Engineer: The target is a DUF402 domain-containing protein from Streptomyces, and the binder is a nanobody of 113 residues. Every structure and effect we discuss is computed, not measured, and real binding may differ. Numbering simply runs along each chain.
Target sequence: MTDRPMELRGFAAALAVRLPGTWTSHYHQHAAYPEQFALGNRVWDLGHVHWAVTQFVLRHDAELNGSHGQRLYVIERPLKPGQFLVTPLQPSVEIDYFDDVDEPSGIAVPGDPARAAAAVARRLLPRYQHALAAVRRNSPTARTGQPAPSTRNTLPLADGLPTRPSSGHAPYLR
Starting binder sequence: DVQLQASGGGSVQAGGSLRLSCVASQNLSIFYYLGWYRQVPGSQRERVALIESFTTTYAGSVEGRFTISRDNAKNSIYLQMNNLKPEDSAVYYCRAQRSRSYWGQGTQVTVSS

The predicted pose of the binder on its target:
């Protein structure tokens, strides 16, 4: 029928139904250039996906929503027709919860949704879920069940003071 | 590794102005968050101003008087402080964060009544 790459809306929907767990897709057509930064500024990738968002006019993007607040961002790969970029979005939490959390970063995937889903599940989701767990361990709610790391990361010292920190956070005692 | 060098502090009369500068050893676009914090000895550190994407936010005590900005060509973050008050006296620290936080060494601001 057609040799053309799958369009973003259809690709995002096809990806969502193939990922492990339950995912929904949401497609956005941008009426103006600044609209791409509503999601694009939240990408948890300061490398390739950040470059794509800041250096190109995207015209549209898509978001996949999964369980437990998981959010993936999907765009066409600039300069590579038929390929897509998939990256996690940062959770909406306090900035300090990201301390010492390795960014999961995005990946480039082929335009075939089955191959793309396999790549996302194998290469992206484990890093993303690890990063989310790390953010949650830094939150006050998660830390009520753990003794804080001993050394210097008491509540006042947990703000990343420019003084010489002791190793780790002091015990979180609440 | 990333290094931040803060400068621009000094002594000023109440009602005066200062502009703090912070030069990063890396392009600022590699950071999710850029900010200024301040601390008086014996007190908790306070977030003064933050850049997150298109959004700037300020502590209520400085809103309308302070302006955070960035110059990507110079790898620099600025804090313009106007209508300074004695309670603004503190050591001011810049912060840049991607995975970990990087801090400037601090610059003293002293406001006389």
């Amino acid at each position: 029928m057609t040799d053309r790459p799958m369009e973003l809306r259809g690709f995002a929907a096809a990806l969502a139904v193939r990922l492990p767990g339950t995912w929904t897709s949401h497609y956005h057509q941008h009426a103006a250039y600044p609209e791409q930064f509503a999601l694009g500024n939240r990408v948890w990738d300061l490398g390739h996906v950040h470059w794509a968002v800041t250096q190109f006019v995207l015209r549209h993007d898509a978001e996949l929503n999964g369980s437990h607040g998981q959010r993936l961002y999907v765009i066409e790969r600039p300069l590579k027709p038929g390929q897509f970029l998939v990256t996690p979005l940062q959770p909406s939490v306090e900035i300090d919860y990201f301390d010492d959390v390795d960014e999961p970063s995005g990946i480039a995937v082929p335009g075939d949704p089955a191959r793309a889903a396999a790549a996302v599940a194998r290469r992206l989701l484990p890093r993303y879920q690890h990063a989310l767990a790390a953010v949650r361990r830094n939150s006050p709610t998660a830390r009520t069940g753990q003794p804080a790391p001993s050394t210097r990361n008491t509540l006042p010292l947990a703000d990343g003071l420019p003084t010489r920190p002791s190793s780790g956070h002091a015990p979180y005692l609440r | 590794d990333v290094q931040l060098q803060a400068s621009g502090g000094g002594s000023v009369q109440a009602g005066g102005s200062l502009r703090l500068s912070c030069v990063a050893s890396q392009n600022l676009s590699i950071f999710y968050y850029l900010g200024w914090y301040r601390q008086v000895p014996g007190s908790q550190r306070e977030r003064v101003a933050l850049i997150e994407s298109f959004t700037t936010t300020y502590a209520g005590s400085v809103e309308g008087r302070f302006t955070i900005s960035r110059d990507n060509a110079k790898n620099s973050i600025y804090l313009q402080m106007n209508n300074l008050k004695p309670e603004d006296s503190a050591v001011y620290y810049c912060r840049a964060q991607r995975s970990r936080s990087y801090w400037g060494q601090g610059t003293q601001v002293t406001v006389s009544s």
How does the starting design sit?

Analyst: All three binder loops, the CDRs, touch the target. In CDR1, Tyr32 packs on target Trp44, Leu46 and Gln90 and hydrogen-bonds to Glu103 and the backbone of Asp45. Its neighbor Tyr33 packs on Ile95 and Phe98 and hydrogen-bonds to Gln90. In CDR2, Leu50 packs on Ile95, Glu52 forms a salt bridge with Arg42, and Ser53 and Phe54 lie against Asn41. CDR3 faces an acidic stretch of the target: Arg95 pairs with Asp96 and Asp99, Arg98 pairs with Glu103, and Gln97, Ser99 and Ser101 add hydrogen bonds. From the framework, Arg47 pairs with Glu94.

Engineer: Take phenylalanine 54 to leucine in CDR2. The old ring packs on target Phe37 and Asn41. What happens?

Analyst: The change is predicted to impair binding by a large margin, so the parent sequence stays as it is. The model no longer settles on a reliable arrangement, leaving no new contacts to read. Leucine is also greasy, but it lacks the flat aromatic ring, which may be what this spot needs.

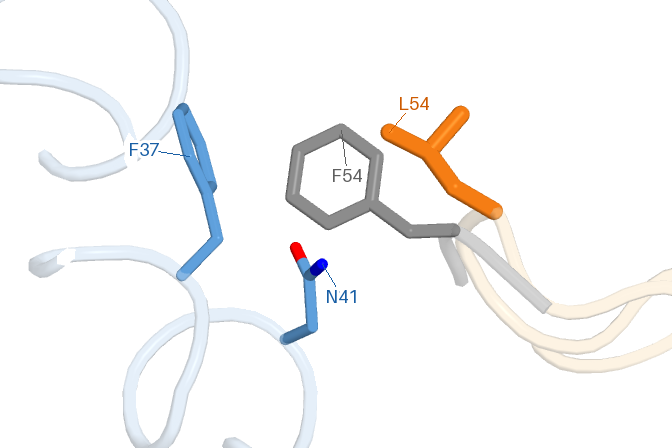
Phenylalanine 54 to leucine near target Phe37 and Asn41, laid onto the earlier design's pose, with the old side chain gray, the new one orange and the target's residues blue. Here and below, any dashes link polar atoms that lie close in one sampled model; the text goes by what most predictions agree on, which may be fewer bonds.

Engineer: Next, a double mutant: tyrosine 32 to glutamate in CDR1 and arginine 100 to serine in CDR3. Tyr32 has the contacts you listed, while Arg100 only grazes target Asp100.

Analyst: Predicted binding is much weaker, and neither change is kept. No trustworthy pose emerges. Glutamate would put a negative charge near target Glu103, a likely problem, but the pair can't tell us how much each change contributes.

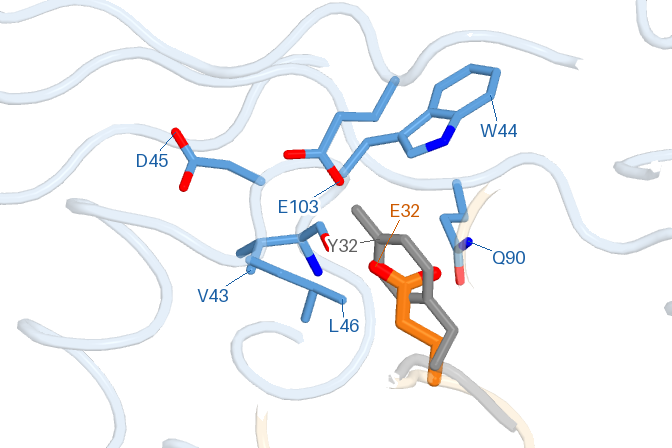
Tyrosine 32 to glutamate, laid onto the earlier design's pose, with target Trp44, Asp45, Leu46, Gln90 and Glu103 among the residues drawn.

Engineer: What about tyrosine 32 to threonine, together with phenylalanine 54 to leucine? That removes the ring over Trp44, Leu46 and Gln90 as well as the one on Phe37 and Asn41.

Analyst: This mutant is strongly disfavored by the calculation, and the parent sequence stands. Again the binder has no dependable placement. Leucine 54 alone already brings a large predicted loss, so threonine's own share stays hidden.

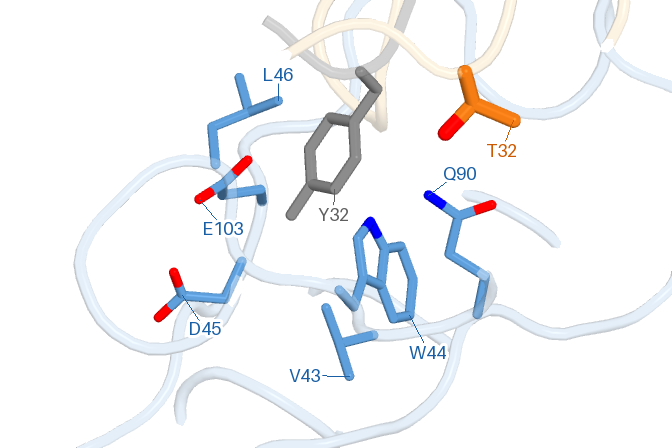
Tyrosine 32 to threonine, with target Trp44, Asp45, Leu46, Gln90 and Glu103 among the residues drawn.

Engineer: Now serine 99 to tyrosine in CDR3. The serine shares a backbone-to-backbone hydrogen bond with target Asp100, and its side chain bonds to Asp102 and the backbone of Val101.

Analyst: A large predicted loss follows, and serine stays. The model finds no convincing pose. Tyrosine can still hydrogen-bond, so its much greater bulk is the likelier trouble.

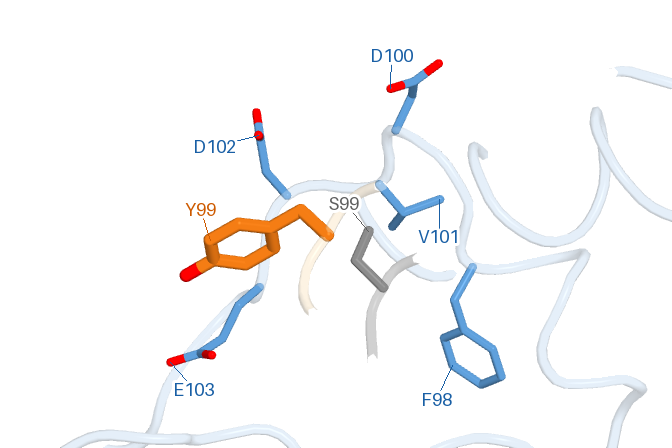
Serine 99 to tyrosine, with target Phe98, Asp100, Val101, Asp102 and Glu103 drawn.

Engineer: Consider tyrosine 32 to leucine with arginine 98 to isoleucine. Arg98, in CDR3, packs on target Leu46 and pairs with Glu103, which Tyr32 also reaches.

Analyst: Predicted binding is sharply reduced, so both original residues remain. The binding arrangement is left unresolved. Both newcomers are purely greasy, so neither can replace the polar contacts with Glu103, though the blame can't be divided between them.

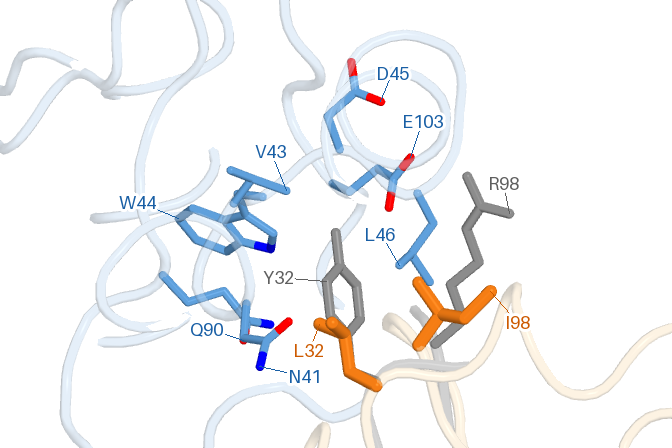
Tyrosine 32 to leucine and arginine 98 to isoleucine, laid onto the earlier design's pose, with target Trp44, Asp45, Leu46, Gln90 and Glu103 among the residues drawn.

Engineer: Turn to tyrosine 33 to tryptophan in CDR1. The tyrosine packs on target Ile95 and Phe98 and hydrogen-bonds to Gln90.

Analyst: This change is predicted to improve binding greatly, and Trp33 joins the parent sequence. It packs on Gln90, Ile95 and Phe98, giving up the hydrogen bond to Gln90. The pose shifts, and Arg95 loses its salt bridge with Asp99. The larger aromatic surface probably outweighs those losses.

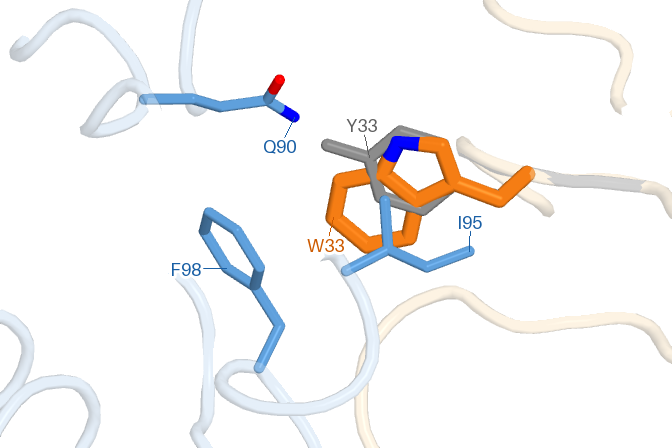
Tyrosine 33 to tryptophan, with the old binder laid onto the new pose and target Gln90, Ile95 and Phe98 drawn.

Engineer: With Trp33 in place, try arginine 95 to valine plus serine 99 to tryptophan, both in CDR3. Arg95 now packs on target Ile95 and pairs with Asp96; Ser99 bonds to Asp100 and the backbone of Val101.

Analyst: The calculation strongly disfavors the pair, and neither is carried forward. No stable picture of the interface comes back. Valine gives up a positive charge facing acidic residues, and tryptophan is far bulkier than serine; either could be responsible.

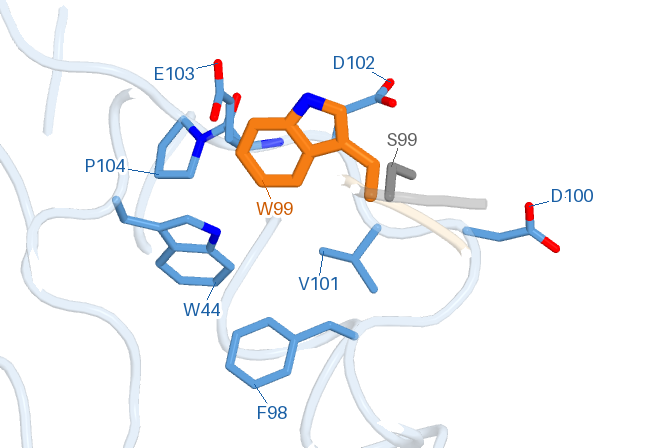
Serine 99 to tryptophan, laid onto the earlier design's pose, with target Phe98, Asp100, Val101, Asp102 and Glu103 among the residues drawn.

Engineer: Here is tyrosine 32 to aspartate on its own. In the current parent, Tyr32 packs on target Trp44, Leu46, Gln90 and Glu103, with hydrogen bonds to Glu103 and the backbone of Asp45.

Analyst: Predicted binding is far weaker, and Tyr32 stays. The model can't place this mutant with confidence. With no second change to share the blame, the loss belongs to aspartate, which removes the ring and adds a negative charge beside Glu103.

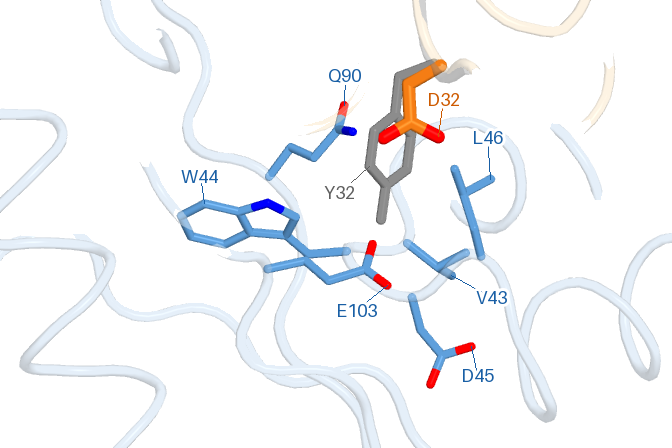
Tyrosine 32 to aspartate, laid onto the earlier design's pose, with target Trp44, Asp45, Leu46, Gln90 and Glu103 among the residues drawn.

Engineer: And threonine 57 to isoleucine, in CDR2? The threonine makes only slight contact with target Asn153.

Analyst: Predicted binding is reduced, clearly but less drastically than for aspartate 32, and threonine is retained. Ile57 has no lasting contact with the target. The pose shifts, and Arg47 now packs on Leu155. These contacts don't explain the loss.

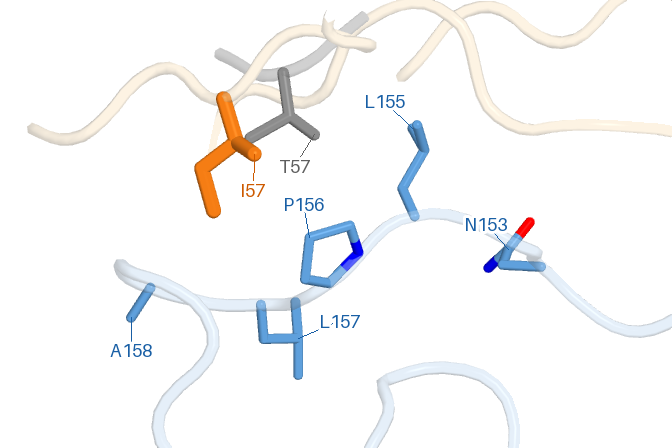
Threonine 57 to isoleucine, with target Asn153, Leu155, Pro156, Leu157 and Ala158 drawn.

Engineer: Then a CDR3 pair: serine 99 to asparagine and arginine 100 to histidine. Ser99 bonds to target Asp100 and the backbone of Val101, while Arg100 barely meets Asp99 and Asp100.

Analyst: The pair is favored by the calculation, a clear gain, and both changes enter the parent sequence. Asn99 keeps the backbone bond to Asp100 and hydrogen-bonds to Asp102; His100 still makes only marginal contact. As the pose shifts, Arg95 regains its salt bridge with Asp99, and Gln97 packs on Ile95 and bonds to Asp99. Tyr32 loses its packing on Gln90 and its bond to Glu103. Asparagine is polar and still fairly small, which may suit this spot, but the gain belongs to the pair.

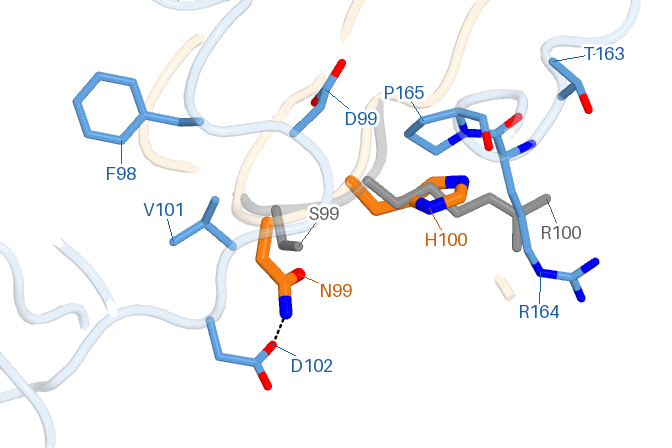
Serine 99 to asparagine and arginine 100 to histidine, with the old binder laid onto the new pose and target Phe98, Asp99, Val101 and Asp102 among the residues drawn.

Engineer: How does leucine 50 to isoleucine fare? This CDR2 leucine packs on target Ile95.

Analyst: It is predicted to impair binding severely, so Leu50 remains. Ile50 scarcely meets Ile95, and Gln97 loses its packing there too, although Tyr32 regains its hydrogen bond to Glu103. The two side chains are equally greasy, so the difference in shape is the probable cause.

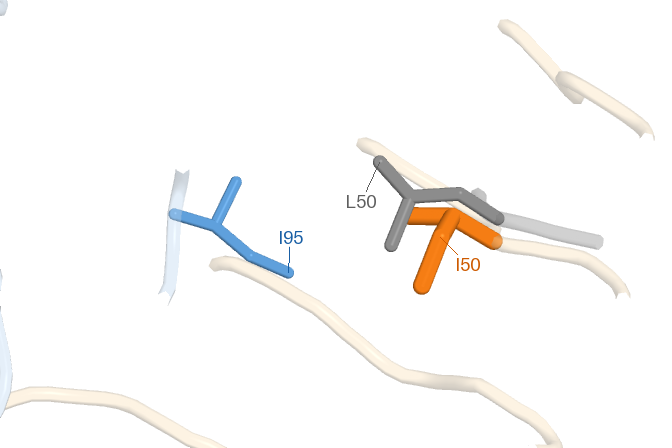
Leucine 50 to isoleucine, with target Ile95 drawn.

Engineer: Let me ask about serine 53 to aspartate, also in CDR2, where the serine packs on target Asn41.

Analyst: There is a large predicted loss, and the serine stays. The mutant has no well-defined pose. The added negative charge may be unwelcome, but there are no new contacts to confirm it.

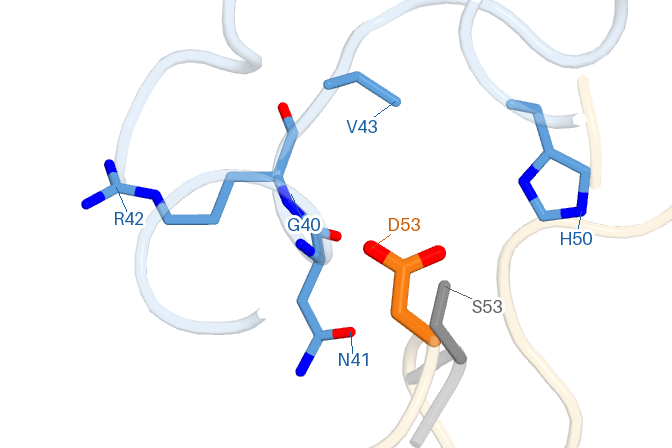
Serine 53 to aspartate, laid onto the earlier design's pose, with target Gly40, Asn41, Arg42, Val43 and His50 drawn.

Engineer: Suppose tryptophan 33 becomes phenylalanine. The tryptophan packs on target Gln90, Ile95 and Phe98.

Analyst: Predicted binding drops steeply, and Trp33 is kept. The model loses its grip on the pose. Phenylalanine is aromatic but smaller, and it lacks the hydroxyl that let the original tyrosine bond to Gln90.

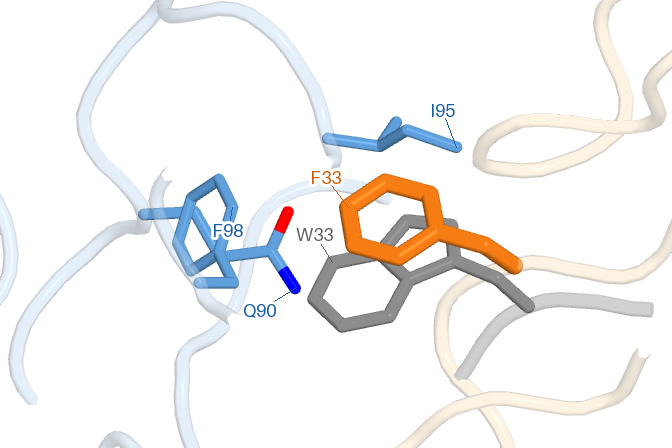
Tryptophan 33 to phenylalanine, with target Gln90, Ile95 and Phe98 drawn.

Engineer: What if tyrosine 32 becomes phenylalanine while tryptophan 33 becomes valine? Tyr32 currently packs on target Trp44, Asp45, Leu46 and Glu103 and bonds to the backbone of Asp45; Trp33's contacts are as before.

Analyst: This double mutant is heavily disfavored, and the parent sequence is unchanged. No credible interface forms. Valine removes the broad aromatic surface at 33, a likely cause, but the effect of Phe32 can't be separated.

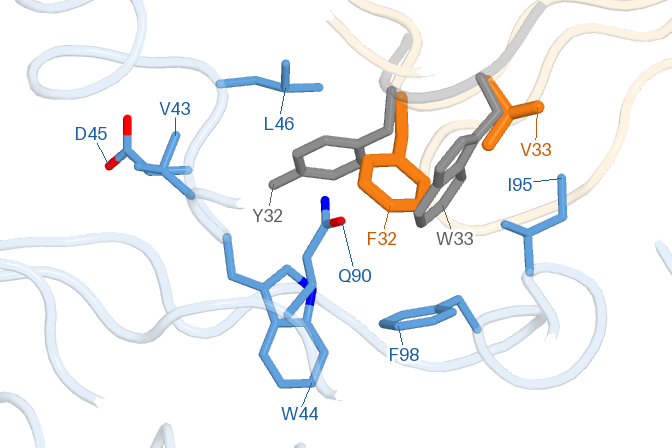
Tyrosine 32 to phenylalanine and tryptophan 33 to valine, laid onto the earlier design's pose, with target Trp44, Asp45, Leu46, Gln90, Ile95 and Phe98 among the residues drawn.

Engineer: Back to position 53, with serine to threonine. The serine packs on target Asn41.

Analyst: Predicted binding is much stronger, and Thr53 is carried forward. Its backbone hydrogen-bonds to Asn41, and the pose shifts. Threonine stays small and uncharged, which seems to suit the site, but that one contact doesn't fully explain so large a gain.

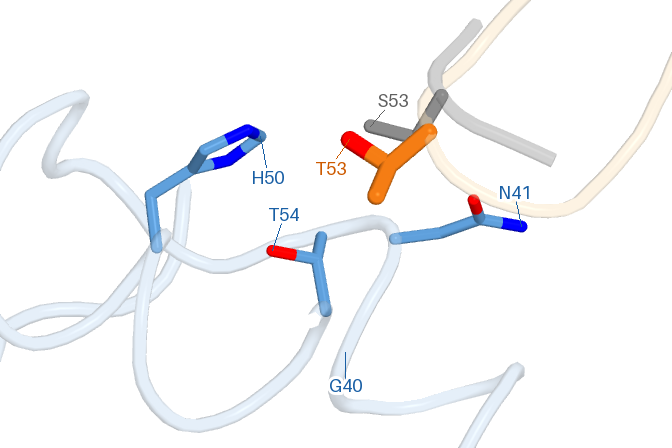
Serine 53 to threonine, with target Gly40, Asn41, His50 and Thr54 drawn.

Engineer: Now arginine 98 to isoleucine by itself. Arg98 packs on target Leu46 and pairs with Glu103.

Analyst: A large loss is predicted, and the arginine stays. No pose can be relied on. Isoleucine could still offer greasy surface to Leu46 but can't pair with Glu103, so the missing charge is the likely reason.

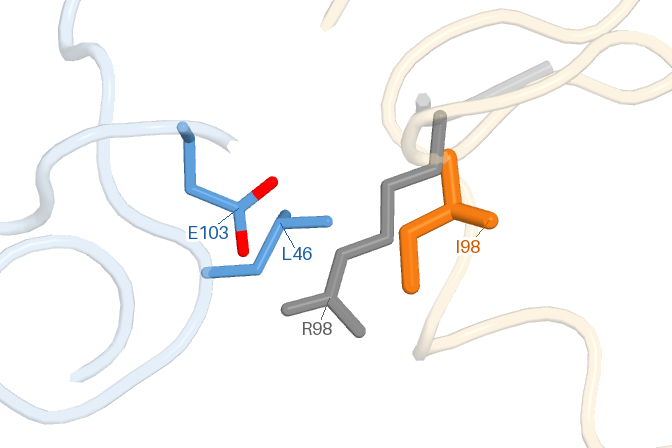
Arginine 98 to isoleucine, laid onto the earlier design's pose, with target Leu46 and Glu103 drawn.

Engineer: And arginine 95 to glycine? Arg95 holds salt bridges with target Asp96 and Asp99.

Analyst: Predicted binding is greatly reduced, and Arg95 is kept. Gly95 has no steady contact with the target. In the shifted pose, Trp33 loses its packing on Gln90 and Phe98, and Leu50 loses Ile95. Tyr32 regains Gln90 and Glu103, and Glu52 packs on Asn41, evidently without compensating. Losing the positive charge among acidic residues is the simplest explanation.

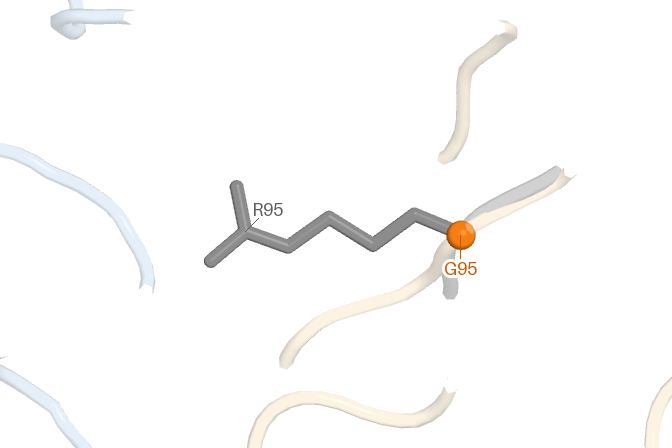
Arginine 95 to glycine, with the old binder laid onto the new pose and no target residue close enough to be drawn.

Engineer: Which sequence comes out best overall?

Analyst: The parent sequence carrying Trp33, Thr53, Asn99 and His100, which is predicted to bind far better than the starting design.
Final binder sequence: DVQLQASGGGSVQAGGSLRLSCVASQNLSIFYWLGWYRQVPGSQRERVALIETFTTTYAGSVEGRFTISRDNAKNSIYLQMNNLKPEDSAVYYCRAQRNHSYWGQGTQVTVSS

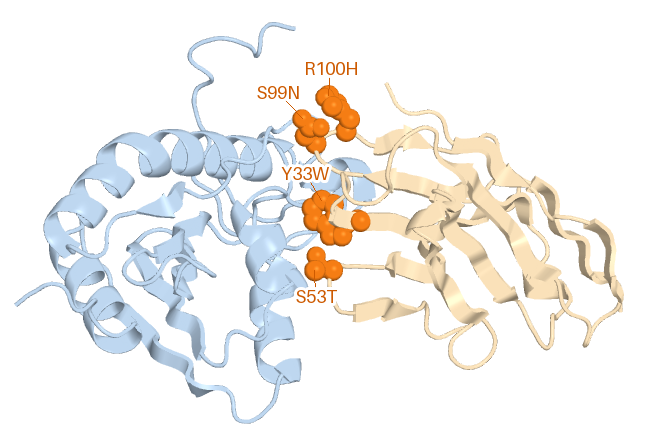
The whole final complex, with the target pale blue, the binder pale orange and the side chains that differ from the start shown as orange spheres.

Engineer: So what does this target want from a binder?

Analyst: The predictions favor a broad aromatic at 33, over Gln90, Ile95 and Phe98: tryptophan beats tyrosine, and phenylalanine falls well short. They favor keeping Tyr32 by Trp44 and Leu46; aspartate fails there alone, while the other replacements were tested only in pairs. Phe54 should keep its ring near Phe37 and Asn41, and Leu50 its shape against Ile95.

Against the acidic stretch, positive charge matters: Arg95 for Asp96 and Asp99, Arg98 for Glu103. Position 99 appears to want a modest polar residue. Asparagine does well there alongside His100, whereas tyrosine is costly alone and tryptophan is costly in a pair. At 53, small and uncharged is favored, with threonine ahead of serine and aspartate poor.

What to avoid, then, is negative charge at 32 or 53, loss of either arginine, and large aromatics at 99. Position 57 is a caution: even a residue that hardly touches the target can matter to the prediction.